Q: The target is a DUF4269 domain-containing protein from Bacillaceae.

Target sequence: MLKNLRYLKSGNEKQRKAFKAIDQLNIMEDLKIYSPILCGTIPLHVDTSSSDLDIIMEVHDFSGFREKINFLYRAYPQFRFKQKIIRNKPIVKANFIYHNFEFELFGQAQAVTQQYAYLHMVIEKYLLDKNPSWIREIIALKEQGFKTEQAFCHMLGLTGDPYEALIDYGLGKQIIKFF

Starting minibinder: NDLYDEREWREHGNRLTLRRRKDDPDEYELEYHRGPDPDLHLDYDAIERELREETQSFLRIFREFRRSFFQ

The predicted pose of the binder on its target:
Amino acid sequence: MLKNLRYLKSGNEKQRKAFKAIDQLNIMEDLKIYSPILCGTIPLHVDTSSSDLDIIMEVHDFSGFREKINFLYRAYPQFRFKQKIIRNKPIVKANFIYHNFEFELFGQAQAVTQQYAYLHMVIEKYLLDKNPSWIREIIALKEQGFKTEQAFCHMLGLTGDPYEALIDYGLGKQIIKFF
Amino acid sequence: NDLYDEREWREHGNRLTLRRRKDDPDEYELEYHRGPDPDLHLDYDAIERELREETQSFLRIFREFRRSFFQ
Repeated sequence: MLKNLRYLKSGNEKQRKAFKAIDQLNIMEDLKIYSPILCGTIPLHVDTSSSDLDIIMEVHDFSGFREKINFLYRAYPQFRFKQKIIRNKPIVKANFIYHNFEFELFGQAQAVTQQYAYLHMVIEKYLLDKNPSWIREIIALKEQGFKTEQAFCHMLGLTGDPYEALIDYGLGKQIIKFF
Repeated sequence: NDLYDEREWREHGNRLTLRRRKDDPDEYELEYHRGPDPDLHLDYDAIERELREETQSFLRIFREFRRSFFQ
């Protein structure tokens, strides 16, 4: 479900425009070797006025990744590329504008299904499927300035760092597991 | 910000930023923003000269960035 984008074609206007942008850019096929997955608020239908398209990837050859991203996307408006080193582990991010969406491409040396962005999306989708009325509540909290994970933790009554607390919740409920 | 040292180079709308954590110099980020003209570039030789006292591991990453974004 989260790996197949066909649901965007029949979704709301923003989801339909997102599908067209992703399809016309051919980004999922061009980056296929990195196992790209669309994450964030548009797949979950809790988007606000933001137009971000977040794509996470598994990257081991960071030099090759930089060259490919530069070759494919450098000509698009507001192209930027960042490499961050934390505890000797690289994380890469690229951003650019296409069809009024800000694409954010994120890569690290980890299977995409074990990355926090994916795990959060699995938990959040589970919660929204169980509680359809939460869609409006999450959007309202985000309009008040909450980040997405913070808003879900608020609905669940969880305290502490929202990014970690939501993961702990998902593990405890057996919605996700680490391998 | 007070937790990071930041250096920035700008030319022709291109921007390169190095942010390094003050209490852990092995934690850093290098960010490139492409300017509007694909034929105009930062002076990477001058930038590399400014960075000559950096570690070899950092300089390796900088040179990879340079190759990726300088044509």

A: All structures and outcomes here are computed by a prediction model, and real binding may differ.

Q: What do Glu64→Arg and Phe69→Gln do in the binder's second helix?

A: They are predicted to destabilize the complex greatly, leaving no reliable placement for the binder. Originally Glu64 forms a salt bridge with the target's Arg66, and Phe69 rests against the target's Asn70, Phe79 and Phe81. Arginine probably repels Arg66, while polar glutamine is a poor substitute in an aromatic patch. Either could be responsible.

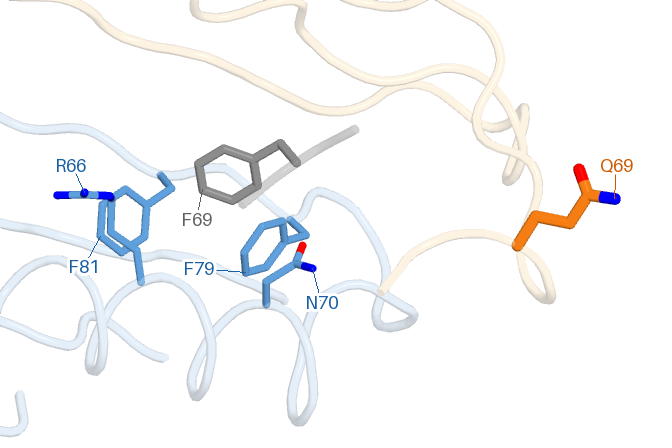
Phe69→Gln overlaid on the earlier pose near Arg66, Asn70, Phe79 and Phe81, with the old side chain gray, the new one orange and target residues blue. These views use one predicted model apiece and draw its polar contacts as dashes; the text goes by what most predictions agree on, which may be fewer bonds.

Q: What about Tyr28→Arg and Tyr32→Arg, in the binder's third strand?

A: This variant is a far poorer predicted binder, with no dependable pose. In the starting design the tyrosines make backbone hydrogen bonds to the target's Ile85 and Phe81, respectively, and Tyr28 also lies against Ile85. Arginine could make the same backbone bonds, so the trouble may be lost rings or added positive charge beside a target strand rich in lysine and arginine.

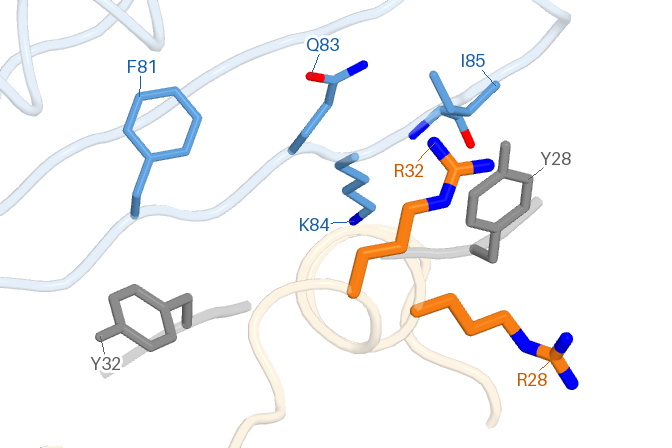
Tyr28→Arg and Tyr32→Arg overlaid on the earlier pose, with the target's Phe81, Gln83, Lys84 and Ile85.

Q: And Glu64→Asp with Phe65→Lys, in the second helix?

A: They are expected to hurt badly, and no convincing complex emerges. Aspartate keeps the charge that pairs Glu64 with the target's Arg66. Lysine is the likelier culprit, since it puts a positive charge where Phe65 nestles against the target's Arg66, Phe81 and Gln83.

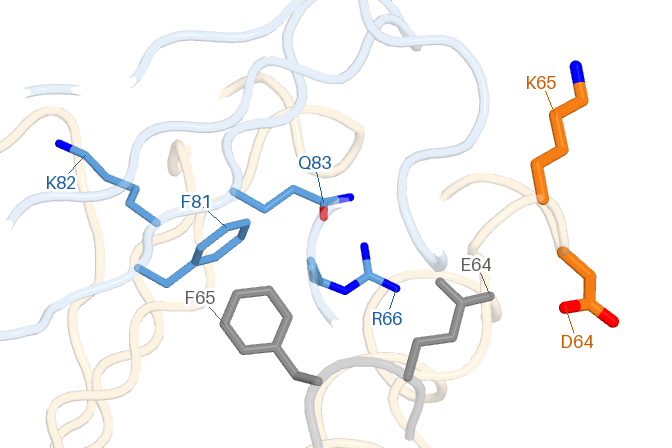
Phe65→Lys and Glu64→Asp overlaid on the earlier pose, with the target's Arg66, Phe81, Lys82 and Gln83.

Q: How do Glu29→Arg in the third strand, Phe69→Tyr in the helix and Gln71→Glu at the binder's tail fare?

A: Together they are predicted to destabilize the complex sharply. Glu29's salt bridge with the target's Lys82 gives way to an arginine close to Lys82 and Lys84, which probably repel it. Tyr69 leaves the patch around the target's Phe79 and Phe81 for Arg74, and position 71 is marginal in both designs. New contacts along the strand, including a salt bridge from the binder's Glu31 to Lys82, apparently cannot compensate.

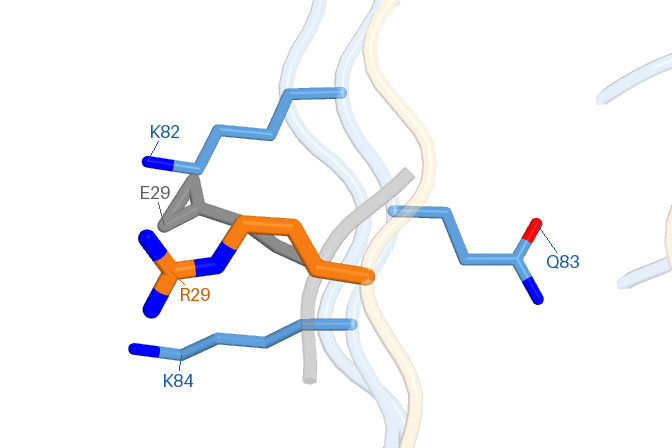
Glu29→Arg beside the target's Lys82, Gln83 and Lys84.

Q: What happens with Tyr32→His in the strand and Glu64→Asn in the helix?

A: The result is a much poorer predicted binder whose position is uncertain. Neutral asparagine cannot reproduce Glu64's salt bridge with the target's Arg66. Histidine shrinks the ring at position 32, where the backbone bonds to the target's Phe81. Their separate effects cannot be told apart.

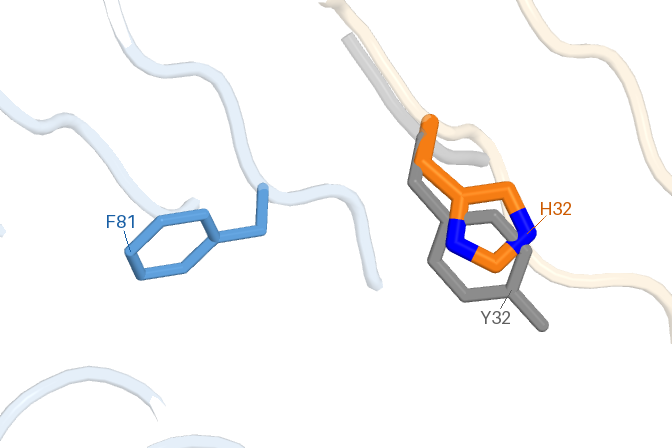
Tyr32→His with the target's Phe81.

Q: What of Glu27→Arg, just before the third strand, with Glu29→Arg and Leu30→Phe within it?

A: These are expected to hurt severely, leaving no trustworthy pose. In the starting design Glu27 touches the target's Ile86, Glu29 pairs with Lys82, and Leu30's backbone bonds to Gln83. Turning both acids into arginines probably sets the binder against this positive surface, and phenylalanine may add crowding.

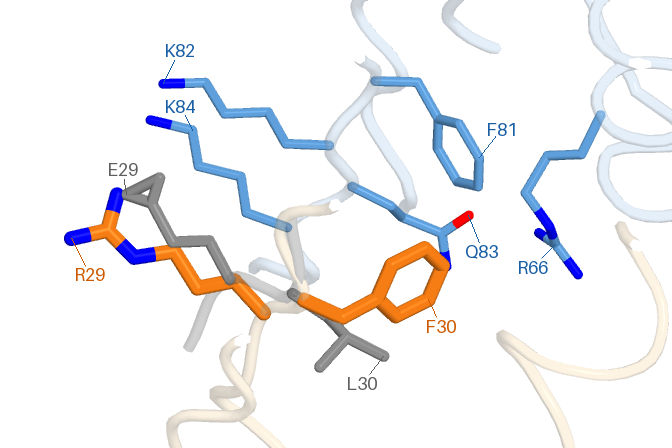
Glu29→Arg and Leu30→Phe with the target's Arg66, Phe81, Lys82, Gln83 and Lys84.

Q: How about Glu29→Asp in the strand and Glu64→Asp in the helix?

A: This pair is predicted to stabilize the complex, and both changes carry forward into the best design so far. Asp64 keeps the salt bridge to the target's Arg66, while Asp29 loses the one to Lys82 but still touches Lys84. The binder's Tyr32 gains a hydrogen bond to the target's Arg74 and contact with Phe79, though its Glu31, Ile61 and Phe65 lose contacts. The shorter acids may let the binder settle differently. Asp64's presence here also supports blaming Lys65 earlier.

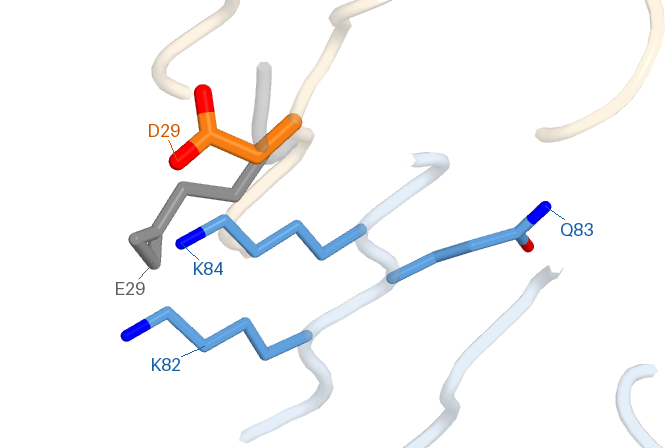
Glu29→Asp beside the target's Lys82, Gln83 and Lys84.

Q: From there, what do the loop changes Asp26→Asn and His41→Gln do, together with Asp64→Glu?

A: They make a poorer predicted binder. Asn26 moves into firmer contact with the target's Asn88, but Gln41 loses histidine's hydrogen bond to Arg74, and Glu64 hardly reaches Arg66. The binder's Tyr32 also loses its bond to Arg74, and Arg34 no longer rests against it. A looser hold on these target arginines plausibly explains the decline.

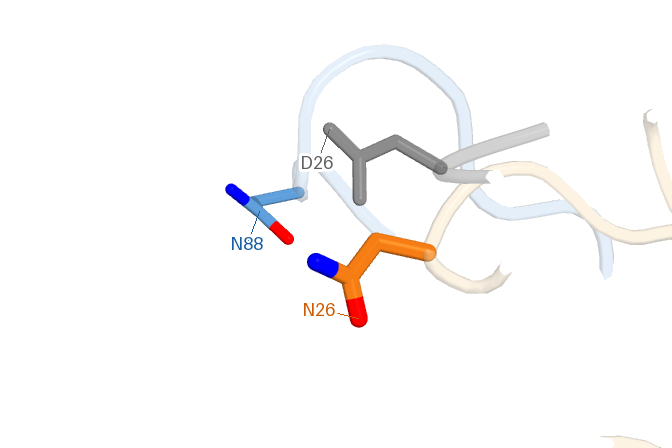
Asp26→Asn with the target's Asn88.

Q: And Asp24→Asn in a loop, with Asp29→Glu and His33→Glu in the strand?

A: These are expected to help, and all are kept in the best design so far. The longer Glu29 regains its salt bridge with the target's Lys82. Glu33 lies against the target's Arg80 as histidine did, with a charge that should suit it, although no salt bridge appears. Position 24 makes no lasting contact before or after, and the binder's Glu27 gains a hydrogen bond to the target backbone at Arg87. Better charge matching is a reasonable explanation, but no change is isolated.

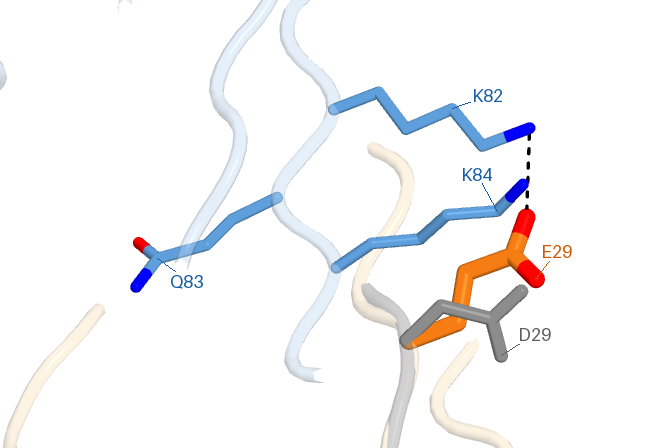
Asp29→Glu beside the target's Lys82, Gln83 and Lys84.

Q: What follows from Glu27→Trp and Leu30→Trp, before and within the strand?

A: They are predicted to destabilize the complex heavily, and the binder finds no clear position. In the best design so far, Glu27 meets the target's Ile86 and Arg87, while Leu30 sits against Phe81 and pairs its backbone with Gln83. Tryptophans may be too bulky to let the strands meet, and an acid is lost too.

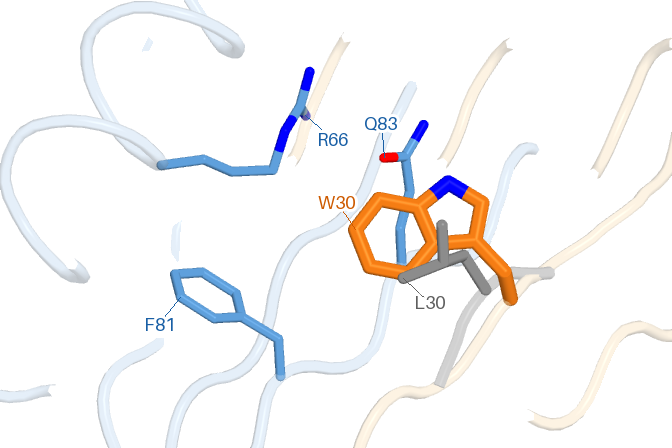
Leu30→Trp with the target's Arg66, Phe81 and Gln83.

Q: What about Glu27→Ser in the loop and Arg67→Asn in the second helix?

A: This is a far poorer predicted binder. Serine only grazes the target, giving up Glu27's contact with Ile86 and its hydrogen bond to Arg87's backbone. Position 67 has no persistent target contact either way. The shortened residue 27 is thus the visible suspect, though asparagine might also weaken the helix.

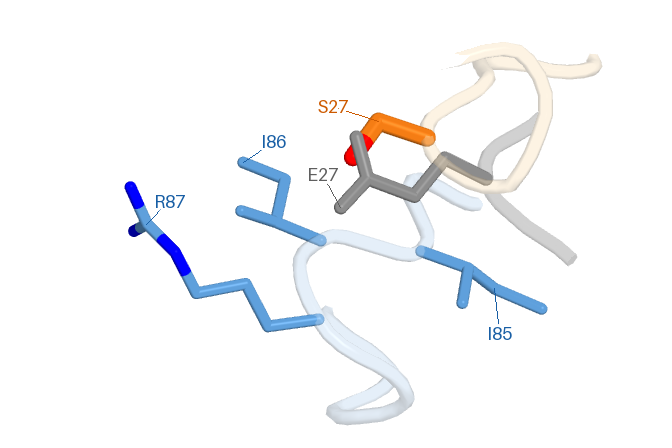
Glu27→Ser with the target's Ile85, Ile86 and Arg87.

Q: How do Arg34→Asp, just after the strand, and Ser68→Val in the helix turn out?

A: They are expected to hurt greatly, and the binder adopts a different pose. Arg34 hydrogen-bonds to the target backbone at Arg74, Ala75 and Tyr76, and pairs its own backbone with Phe79. Asp34 instead forms a salt bridge with Arg66 and bonds to Phe81 and Gln83. Val68 trades serine's hydrogen bond to Arg66 for contact with the target's Phe62 and Pro90. Aspartate cannot donate hydrogen bonds as arginine's side chain does, which may release the original pose.

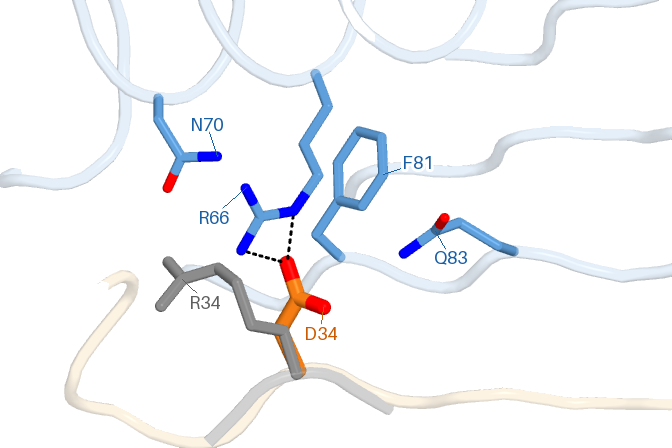
Arg34→Asp with the old binder overlaid on the new pose, near the target's Arg66, Asn70, Phe81 and Gln83.

Q: And Arg34→Asp paired with Asp23→Phe, in an earlier loop?

A: This too is predicted to destabilize the complex greatly. Position 23 has no stable target contact in either form, while Asp34 again abandons the target's Arg74 loop for Arg66, Phe81 and Gln83. The repeated shift points to the shared change. Arg34's backbone bonds seem to outweigh the cost of sitting near the positive Arg74.

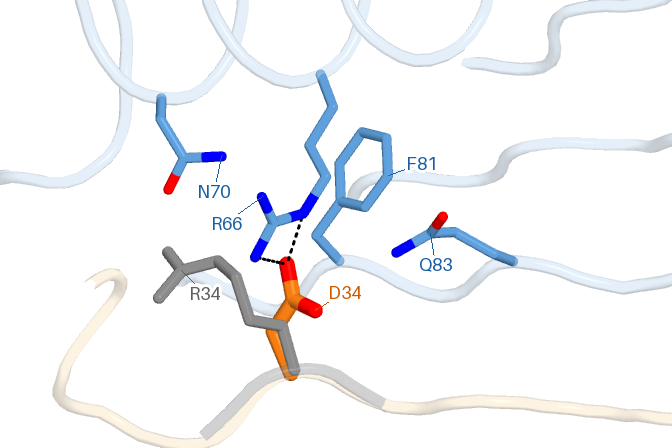
Arg34→Asp with the old binder overlaid on this variant's pose, near the target's Arg66, Asn70, Phe81 and Gln83.

Q: What do Asp64→Glu and Ser68→Gln do in the helix?

A: They give a poorer predicted binder. Glu64 retains the salt bridge to the target's Arg66, and Gln68 keeps serine's bond to that residue while adding contacts with Ser63, Glu67 and Asn70. Elsewhere, the binder's Pro38 loses its backbone hydrogen bond to the target's Arg74. The contacts do not clearly explain the decline, though longer side chains may nudge the helix.

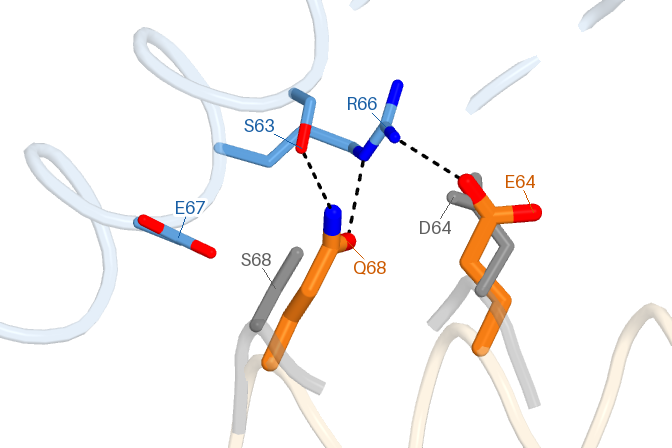
Ser68→Gln and Asp64→Glu with the target's Ser63, Arg66 and Glu67.

Q: What about Leu30→Thr and Glu31→Trp in the strand, with Arg34→Tyr beyond it?

A: They are expected to hurt badly, and no credible pose remains. Threonine offers the target's Phe81 less hydrophobic surface than Leu30, and tryptophan replaces an acid that only brushes Phe81 and Lys82. Tyrosine probably cannot reproduce Arg34's bonds to the target loop. Any of these could contribute.

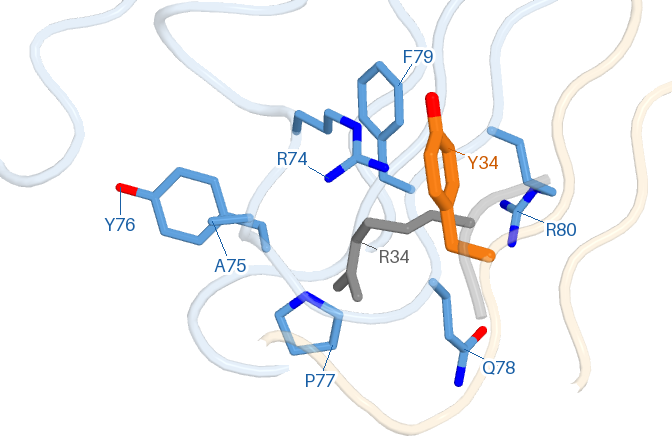
Arg34→Tyr overlaid on the earlier pose, with the target's loop from Arg74 to Phe79 and the adjoining Arg80.

Q: Which design is best overall?

A: It carries Asp24→Asn, His33→Glu and Glu64→Asp relative to the start, with position 29 back to glutamate. It is a far better predicted binder than the starting design, and its interface is modelled with confidence.

Its sequence: NDLYDEREWREHGNRLTLRRRKDNPDEYELEYERGPDPDLHLDYDAIERELREETQSFLRIFRDFRRSFFQ

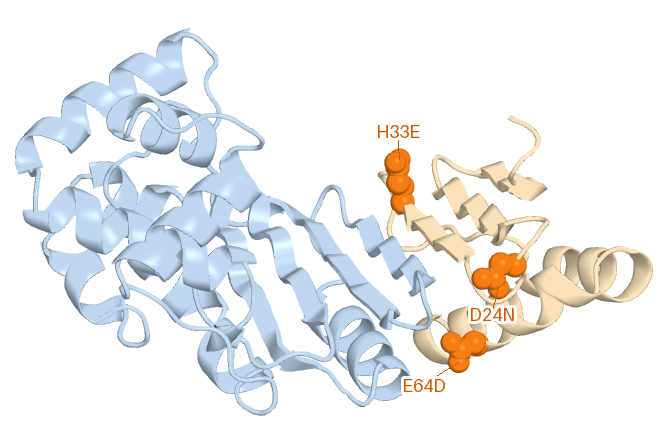
The whole final complex, with the target pale blue, the binder pale orange and side chains that differ from the start as orange spheres.

Q: What does this target want from a binder?

A: The predictions favor a strand whose backbone, at Tyr28, Leu30 and Tyr32, pairs with the target's Ile85, Gln83 and Phe81. Acids suit the positive surroundings: Glu29 by the target's Lys82, Glu33 by Arg80 and Asp64 by Arg66, with Glu27 long enough to reach Arg87's backbone. The exception is Arg34, which appears to anchor the target's Arg74 loop, assisted by the binder's Tyr32, Pro38 and His41.

They also favor nonpolar side chains around the target's Phe79 and Phe81, supplied by the binder's Leu30 and Phe69, with Phe65 retained and a small hydrogen-bonding Ser68 beside the target's Arg66. They disfavor new positive charges along the strand or at positions 64 and 65, bulky rings at 27 and 30, and replacing Arg34. Since every variant combines changes, these preferences remain inferences.